A binder for this site on the ArnR1-like winged helix-turn-helix domain-containing protein of Sulfodiicoccus acidiphilus faced a mixed chemical problem. Lysines and arginines lay right beside leucines, isoleucines and phenylalanines, so the antibody had to cover a greasy patch while leaving the neighbouring charges with either water or a polar partner. All structures and binding outcomes described here were computed, and none was measured.

The target sequence was: MRMLNKRELAIYLELRRKFGYLPFNIGDALSHMRPYFSPKVVLSVLRYLIKSGLVSEIDNFTFKLNDLEDYLFIDVVYPYLLRKASLRRRSQR

The starting antibody Fv was: VH: DVKLVESGGGLVKPGGSLKLSCAASGFTFSDYWMSWVRQTPEKRLEWVAIINDKNDKAYYSDSVKGRFTISRDNAKNTLYLQMSSLKSEDTAMYYCTRDKDDEYSDGELEYWGQGTSVTVSS VL: DIQMTQSPASLSASVGETVTITCRASGNAYGLLAWYQQKQGKSPQLLVYNTNNLADGVPSRFSGSGSGTQYSLKINSLQPEDFGSYYCQHFFLMRTTFGGGTKLEIK

In silico complex, binder last:
């Protein structure tokens, strides 16, 4: 799983500013983001945000955001630190 | 090189069960979402299911929901499809596919295996 | 879910001809549309993604276009290796729908 790019982070944070962690409809998200990004871009980014665990599907058209700090620590930072510790032990003979 | 090899297909009676496997190699299997797509005898392509990289979230087409279970074993680099309550409509070639994971495109099915044949017949 | 209507279902053409295959979506597909080629006895292969982007190794005689509900795959100057079946695909988040396919045969 790769780190979010600037566009993906911007879409996540703007949706969080608008909806918080409350359920939101996909149409409302597309409308809200329209001044900044096309529906094609927002849908593509939402697909990756669901893949990364930052967005959960409640039903086919309703979603919610998950906490960014929890995602970063559990799915990015901690696995990275474990890999660094393993590589360091292998290089110390 | 990316390689996907399906197995476990065969002839089964209606109401029966079958478990398909897909052996993956040439990439870090645990980094990718994986899918099953089937091709009917009429040559139609039908999406079956997709599973996340962690084996804890799956999505199903309406035609198989409740009857099929997609799963994976990342330690064995293997994707599975457990099929139950099989119907004649499930007769198809079943393909294992890897979800495309590019910064600007995902959802396309970039790599496909050779398929494994399932026939549901009396 | 959006349904994909692909036409024609079959098409006969000669080497060197130009052909166009179309897909109509029952609602706006937002350009999230791909094309696949399947040669006889082989699995499908990705040709085009995001409406008009060629996958790696795909010859430039292939091109995709479209927007909204109407999408097309064009094959210029057909070669013997281009005969087979073609499928469009649309996806909405985690769910995928395919067109019915087009069988392209040598005349």
């Amino acid at each position: 799983m790769r780190m979010l790019n600037k566009r993906e982070l911007a879409i996540y944070l703007e949706l969080r500013r608008k909806f918080g962690y409350l359920p939101f409809n996909i149409g409302d998200a597309l409308s809200h983001m329209r001044p900044y990004f096309s529906p094609k871009v927002v849908l593509s980014v939402l697909r990756y945000l669901i893949k990364s665990g930052l967005v959960s599907e409640i039903d086919n058209f309703t979603f919610k955001l998950n906490d960014l700090e929890d995602y970063l620590f559990i799915d990015v930072v901690y696995p990275y630190l474990l890999r660094k510790a393993s590589l360091r032990r292998r290089s110390q003979r | 090189d990316v390689k996907l090899v399906e197995s476990g297909g065969g002839l089964v009676k209606p109401g029966g069960s079958l478990k398909l496997s897909c052996a993956a190699s040439g990439f870090t299997f645990s980094d990718y979402w994986m899918s099953w797509v089937r091709q009917t005898p009429e040559k139609r392509l039908e999406w079956v299911a997709i599973i996340n990289d962690k084996n804890d979230k799956a999505y199903y087409s309406d035609s198989v929901k409740g009857r099929f279970t997609i799963s994976r074993d990342n330690a064995k680099n293997t994707l599975y499809l457990q099929m139950s309550s099989l119907k004649s409509e499930d007769t198809a070639m079943y393909y294992c596919t890897r979800d495309k994971d590019d910064e600007y495109s995902d959802g396309e099915l970039e790599y496909w295996g050779q398929g494994t044949s399932v026939t549901v017949s009396s | 879910d959006i349904q994909m209507t692909q036409s024609p279902a079959s098409l006969s053409a000669s080497v060197g001809e130009t052909v166009t295959i179309t897909c109509r979506a029952s609602g706006n597909a937002y350009g999230l549309l791909a094309w696949y080629q399947q040669k006889q006895g082989k699995s499908p292969q990705l040709l085009v993604y995001n409406t008009n982007n060629l996958a790696d190794g795909v010859p430039s005689r292939f091109s995709g276009s479209g927007s909204g509900t109407q999408y097309s795959l064009k094959i210029n100057s057909l070669q013997p290796e281009d005969f087979g079946s073609y499928y469009c695909q649309h996806f909405f988040l985690m769910r995928t729908t395919f067109g019915g396919g087009t069988k392209l045969e040598i005349k």

HC and LC denote the antibody's heavy and light chains, each numbered sequentially rather than by an antibody scheme. In the starting model, HC Asp99 and Asp106 formed salt bridges with the target's helical residues Arg47 and Lys51, and HC Trp33 lay against that lysine. LC Phe92, Leu93 and Met94 together covered a patch that included target Leu43, Leu46, Ile50, Phe61 and Phe63. Each mutant was compared with its parent, the best design up to that point.

The first mutant combined LC G31D, L32G and R95K, and its predicted affinity was far lower. In the parent's CDR-L1, Leu32 rested against target Lys40 and Leu43 while Gly31 grazed Lys40, and Arg95 of CDR-L3 just reached target Asn60. The mutant could not be placed reliably on the target. Removing the leucine side chain plausibly cost hydrophobic contact, but its effect could not be separated from the others.

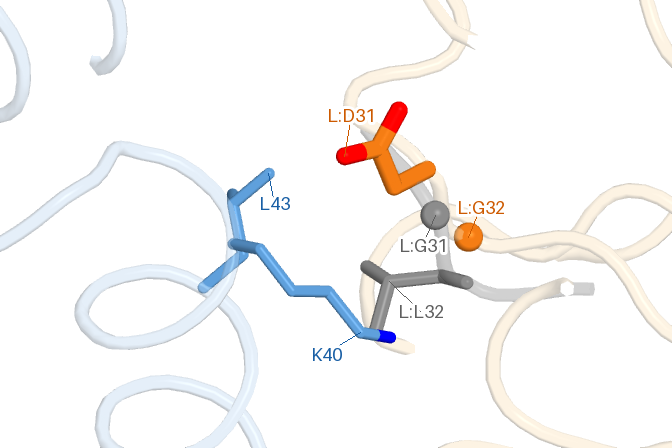
LC L32G and G31D are shown by target Lys40 and Leu43, with old side chains in gray, new ones in orange and target residues in blue. Here and below, any dashes link polar atoms that lie close in one sampled model; the description keeps to bonds found in a majority of the models.

HC G107W, in CDR-H3, was predicted to be strongly deleterious. The glycine had made only marginal contact with target Arg47, and the mutant gave no dependable model of the complex. An indole may not have fitted so close to that arginine, or the loop may have needed the backbone freedom of glycine.

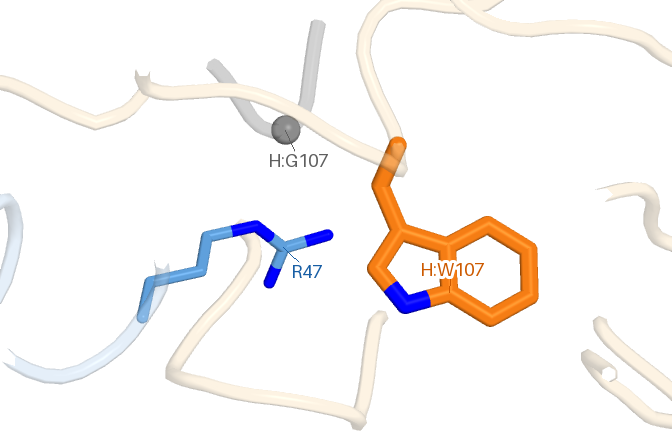
HC G107W is shown beside target Arg47.

With LC N50Y, in CDR-L2, predicted affinity was much lower. The parent's asparagine lay against target Lys40. How the tyrosine mutant would sit remained uncertain, so crowding of the lysine by the larger ring was only a possible explanation.

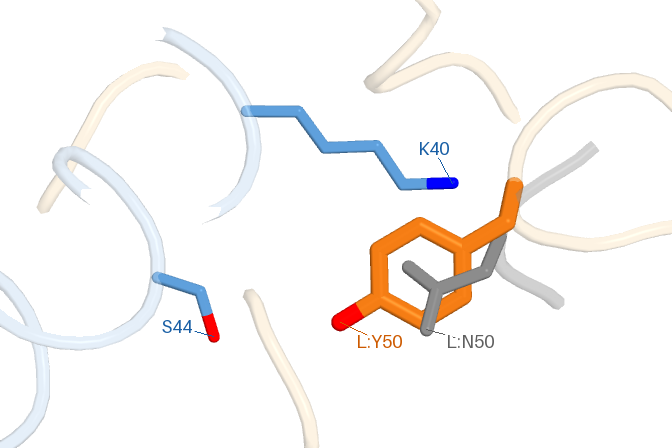
LC N50Y is shown with target Lys40 and Ser44.

HC E103Y lowered predicted affinity. This CDR-H3 glutamate had touched target Arg2 and Asn5, near the N terminus, and hydrogen-bonded to Asn5. Tyrosine removed a flexible, negatively charged acceptor from a basic neighbourhood, which may have mattered, although the mutant's placement was too uncertain to reveal its contacts.

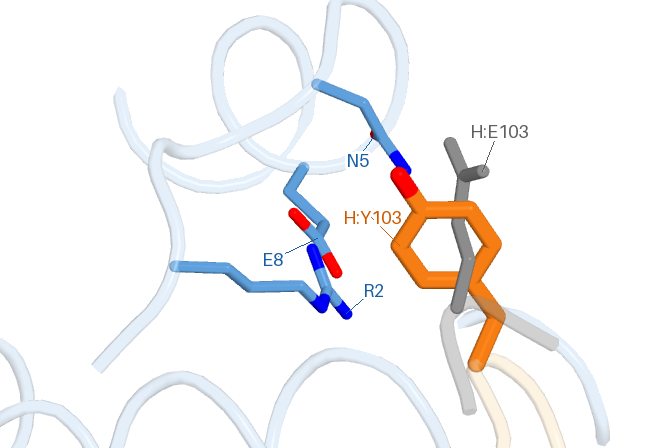
HC E103Y is shown with target Arg2, Asn5 and Glu8.

LC F92Y, in CDR-L3, was predicted to be beneficial. Phenylalanine had contacted target Ile26, Leu43 and Phe61. Tyrosine gave up Ile26, kept Leu43 and Phe61, and added a hydrogen bond to the backbone of target Asn60. The position appeared to suit a ring with a polar tip, able to cover the hydrophobic patch while reaching the loop at its edge. This mutant became the parent.

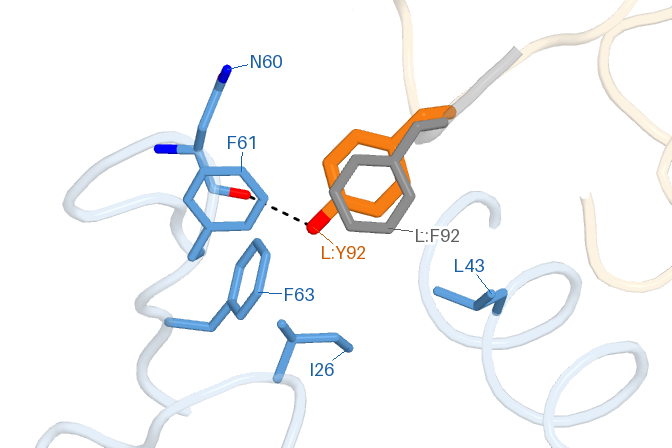
LC F92Y is shown among target Ile26, Leu43, Asn60, Phe61 and Phe63.

HC D106N left predicted affinity about the same. The CDR-H3 aspartate's salt bridges to target Arg47 and Lys51 disappeared, but asparagine lay against Arg47 and hydrogen-bonded both to it and to the backbone of target Ser44. Neutral hydrogen bonds apparently made up for the lost charge. The mutation was not adopted at this step.

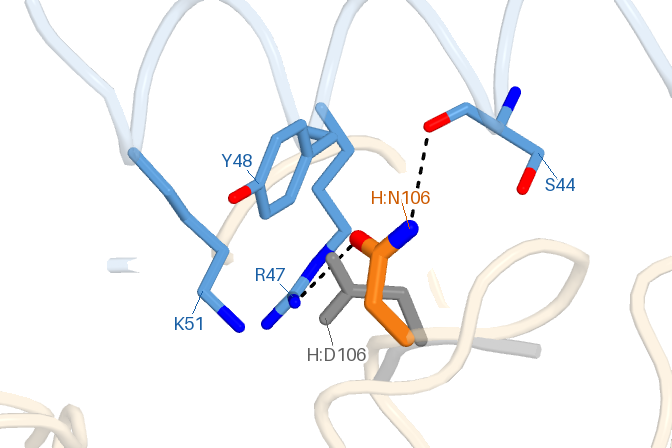
HC D106N is shown with target Ser44, Arg47, Tyr48 and Lys51.

LC L32F was predicted to be deleterious. Phenylalanine met target Lys40 and Leu43, just as leucine had, but contacts changed elsewhere. LC Arg95 gained a salt bridge with target Glu57, while HC Tyr59 lost its hydrogen bond to that residue. Target Arg2 also lost the salt bridge from HC Asp101 and the backbone hydrogen bond from HC Asp102 that it had in the parent. The larger ring may have shifted how the whole Fv sat.

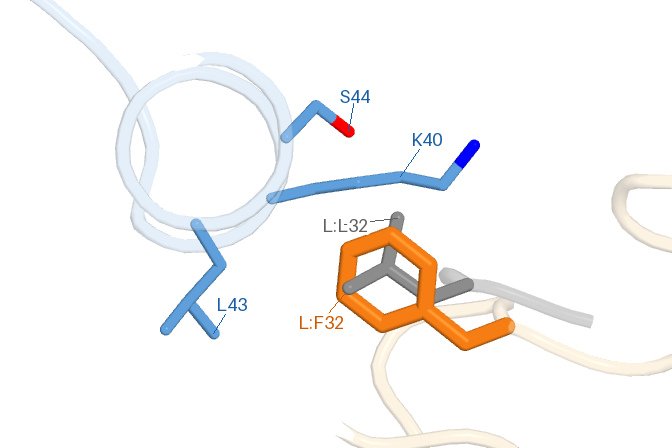
LC L32F is shown against target Lys40, Leu43 and Ser44.

Combining HC D31F with LC L32I and M94D gave far lower predicted affinity. In the parent, HC Asp31 in CDR-H1 only brushed target Met1, LC Leu32 covered target Lys40 and Leu43, and LC Met94 lay across target Arg47, Ile50 and Lys51. No trustworthy arrangement emerged for the mutant. A short, charged aspartate could have been a poor substitute for methionine beside Ile50, despite the basic residues nearby, but none of these mutations was tested alone.

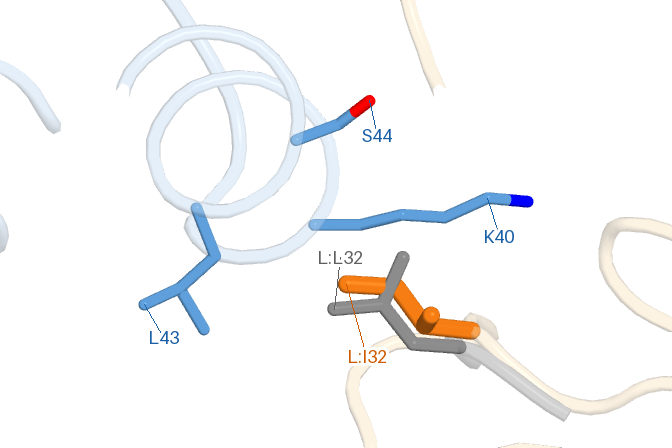
LC L32I is shown by target Lys40, Leu43 and Ser44, with the mutant laid onto the parent's pose.

The CDR-H3 mutations HC D99E, D101E and D106N together raised predicted affinity. HC Glu99 kept the salt bridges with target Arg47 and Lys51, and HC Glu101 paired with Lys51 where the aspartate had paired with target Arg2. HC Asn106 traded its predecessor's salt bridges for a hydrogen bond to target Ser44 and a backbone hydrogen bond to Arg47. HC Asp102 lost its backbone bond to Arg2, and LC Phe91 its contact with Arg47.

Since D106N alone had been neutral, the gain probably involved one or both glutamates, whose extra reach may have kept Lys51 paired while the asparagine took on a different role. All three mutations were carried into the new parent.

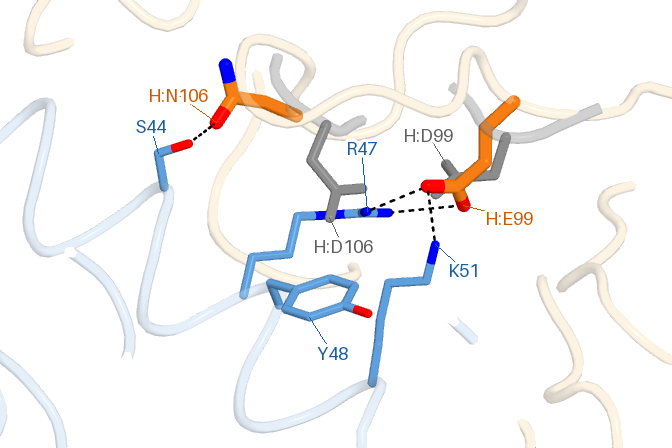
HC D106N and D99E are shown with target Ser44, Arg47, Tyr48 and Lys51.

On this parent, LC L32F again gave lower predicted affinity. The ring retained target Lys40 and Leu43 and also reached Ser44. However, HC Tyr59 lost its hydrogen bond to target Glu57, LC Asn50 its backbone hydrogen bond to Lys40, and LC Tyr92 its contact with Leu43. Touching more of the target locally seemed to come at the expense of the fit elsewhere.

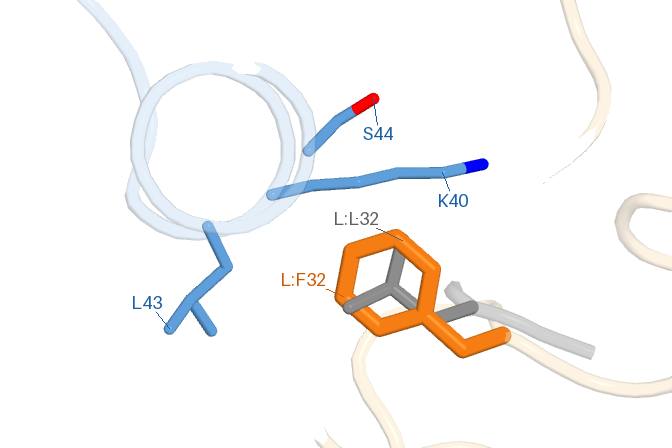
LC L32F is shown next to target Lys40, Leu43 and Ser44.

A mutant carrying HC N55G and K57Q with LC L32F was predicted to be deleterious. Neither CDR-H2 position had engaged the target consistently in the parent, and afterwards only HC Gln57 grazed target Ile50. LC Phe32 again met target Lys40, Leu43 and Ser44, with the same losses elsewhere as it had caused alone. It was therefore the likeliest cause, and the HC mutations did not rescue it.

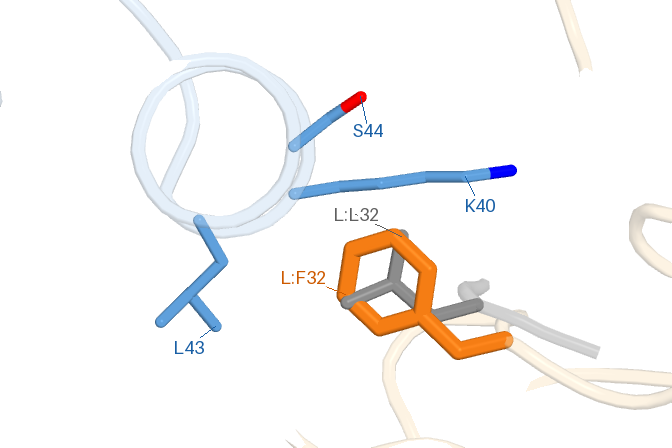
LC L32F from the combined mutant is shown with target Lys40, Leu43 and Ser44.

For HC D102W and E103W with LC N50A, predicted affinity was far lower. HC Asp102 had only skimmed target Arg2, whereas Trp102 lay against Met1 and Arg2 and made a backbone hydrogen bond to target Lys51. HC Trp103 replaced the glutamate's hydrogen bond to target Asn5 with contact and a backbone bond to Arg2. LC Ala50 kept the backbone bond to target Lys40 but lost the packing there, and HC Ser105 gained contact with target Ser44 and a backbone bond to Arg47. These new contacts did not explain the large drop. Removing acidic side chains near a basic surface may have contributed.

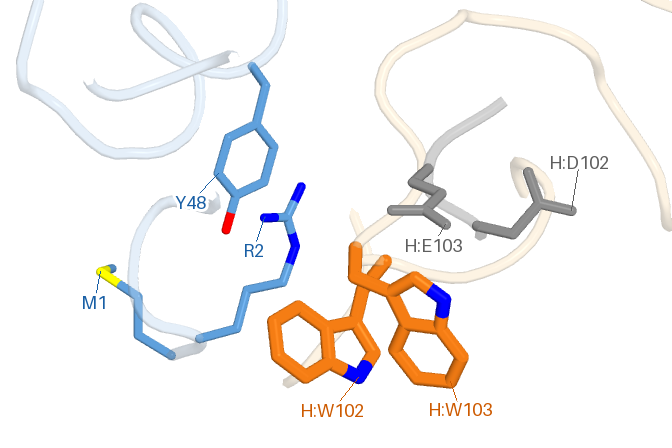
HC E103W and D102W are shown by target Met1, Arg2 and Tyr48, with the parent laid onto the mutant's pose.

HC K57Q alone was predicted to be neutral, and the parent was retained. Glutamine made a glancing contact with target Ile50, where lysine had no stable partner. LC Tyr30 gained contact with target Lys40, and LC Leu93 with target Leu43. The hydrogen bonds from HC Tyr59 to target Glu57 and from LC Asn50 to Lys40 were lost, which suggested that their loss did not by itself account for the L32F results.

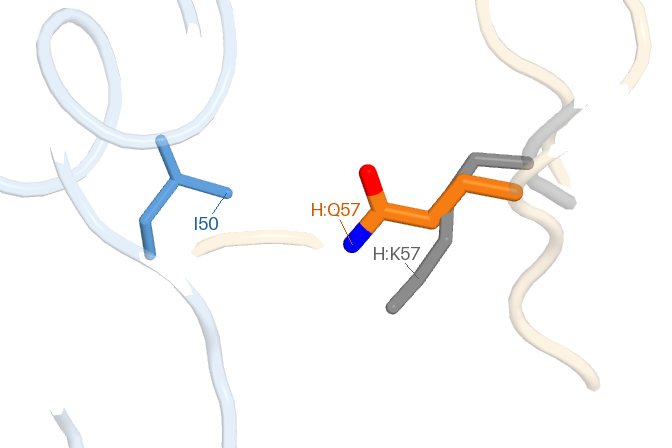
HC K57Q is shown near target Ile50.

LC N53K, in CDR-L2, made little difference to predicted affinity and was not kept. Neither side chain had a lasting contact with the target. The backbone hydrogen bond from LC Asn50 to target Lys40 disappeared, again with no evident cost.

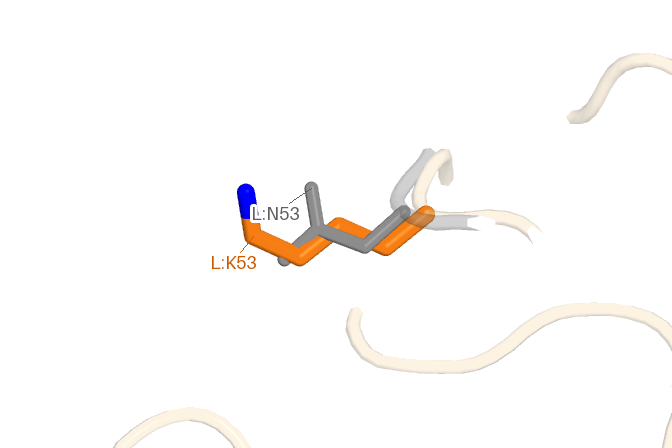
LC N53K is shown with no target residue close enough to be drawn.

Together, HC D31K, Y59I and N106S were predicted to be strongly deleterious. HC position 31 had no consistent target contact before or after. In CDR-H2, Tyr59 had lain against target Glu57 and hydrogen-bonded to it, whereas isoleucine hardly reached it. HC Ser106 kept the backbone bond to target Arg47 but lost the bond to Ser44. Either loss, or the added positive charge near a basic target, could have contributed.

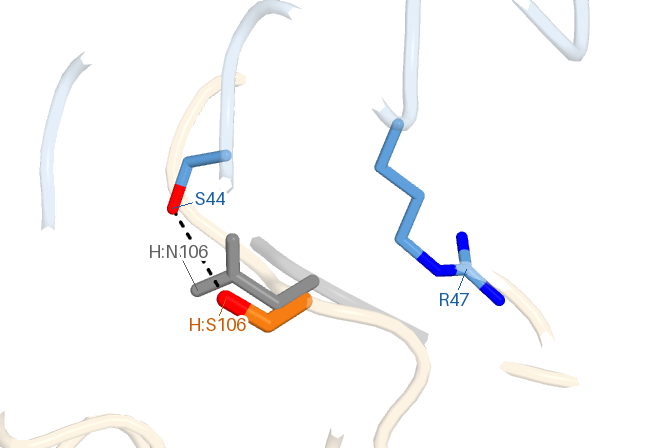
HC N106S is shown with target Ser44 and Arg47.

The best design overall carried LC F92Y with HC D99E, D101E and D106N. Its predicted affinity was far higher than that of the starting antibody, and its interface was modelled with moderate confidence.

Its sequence was: VH: DVKLVESGGGLVKPGGSLKLSCAASGFTFSDYWMSWVRQTPEKRLEWVAIINDKNDKAYYSDSVKGRFTISRDNAKNTLYLQMSSLKSEDTAMYYCTREKEDEYSNGELEYWGQGTSVTVSS VL: DIQMTQSPASLSASVGETVTITCRASGNAYGLLAWYQQKQGKSPQLLVYNTNNLADGVPSRFSGSGSGTQYSLKINSLQPEDFGSYYCQHFYLMRTTFGGGTKLEIK

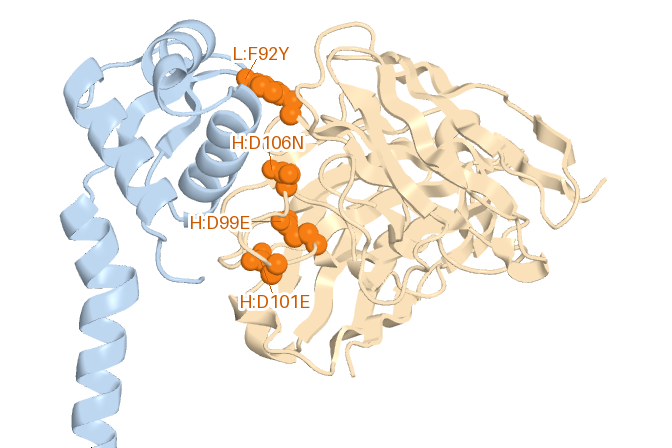
The whole final complex is shown with the target in pale blue, the antibody in pale orange and the side chains that differ from the start as orange spheres.

The predictions favoured a binder that met target Arg47 and Lys51 with acidic CDR-H3 side chains, best as HC Glu99 and Glu101 combined with a neutral hydrogen-bonding Asn106. Over the adjacent hydrophobic patch, they favoured LC Tyr92, whose ring and hydroxyl could serve both the patch and its edge, and leucine over phenylalanine at LC position 32. LC Tyr30, Leu93 and Met94 and HC Trp33 supplied further nonpolar contact, though none was tested singly. Around the rim, the preferred design kept LC Asn50 at target Lys40, HC Tyr59 at target Glu57 and HC Glu103 at target Asn5. The predictions disfavoured the aromatic replacements tried at LC positions 32 and 50 and HC positions 103 and 107, as well as combinations that removed LC Leu32, LC Met94 or HC Tyr59. Overall, they favoured small adjustments of reach and hydrogen bonding over large additions of bulk.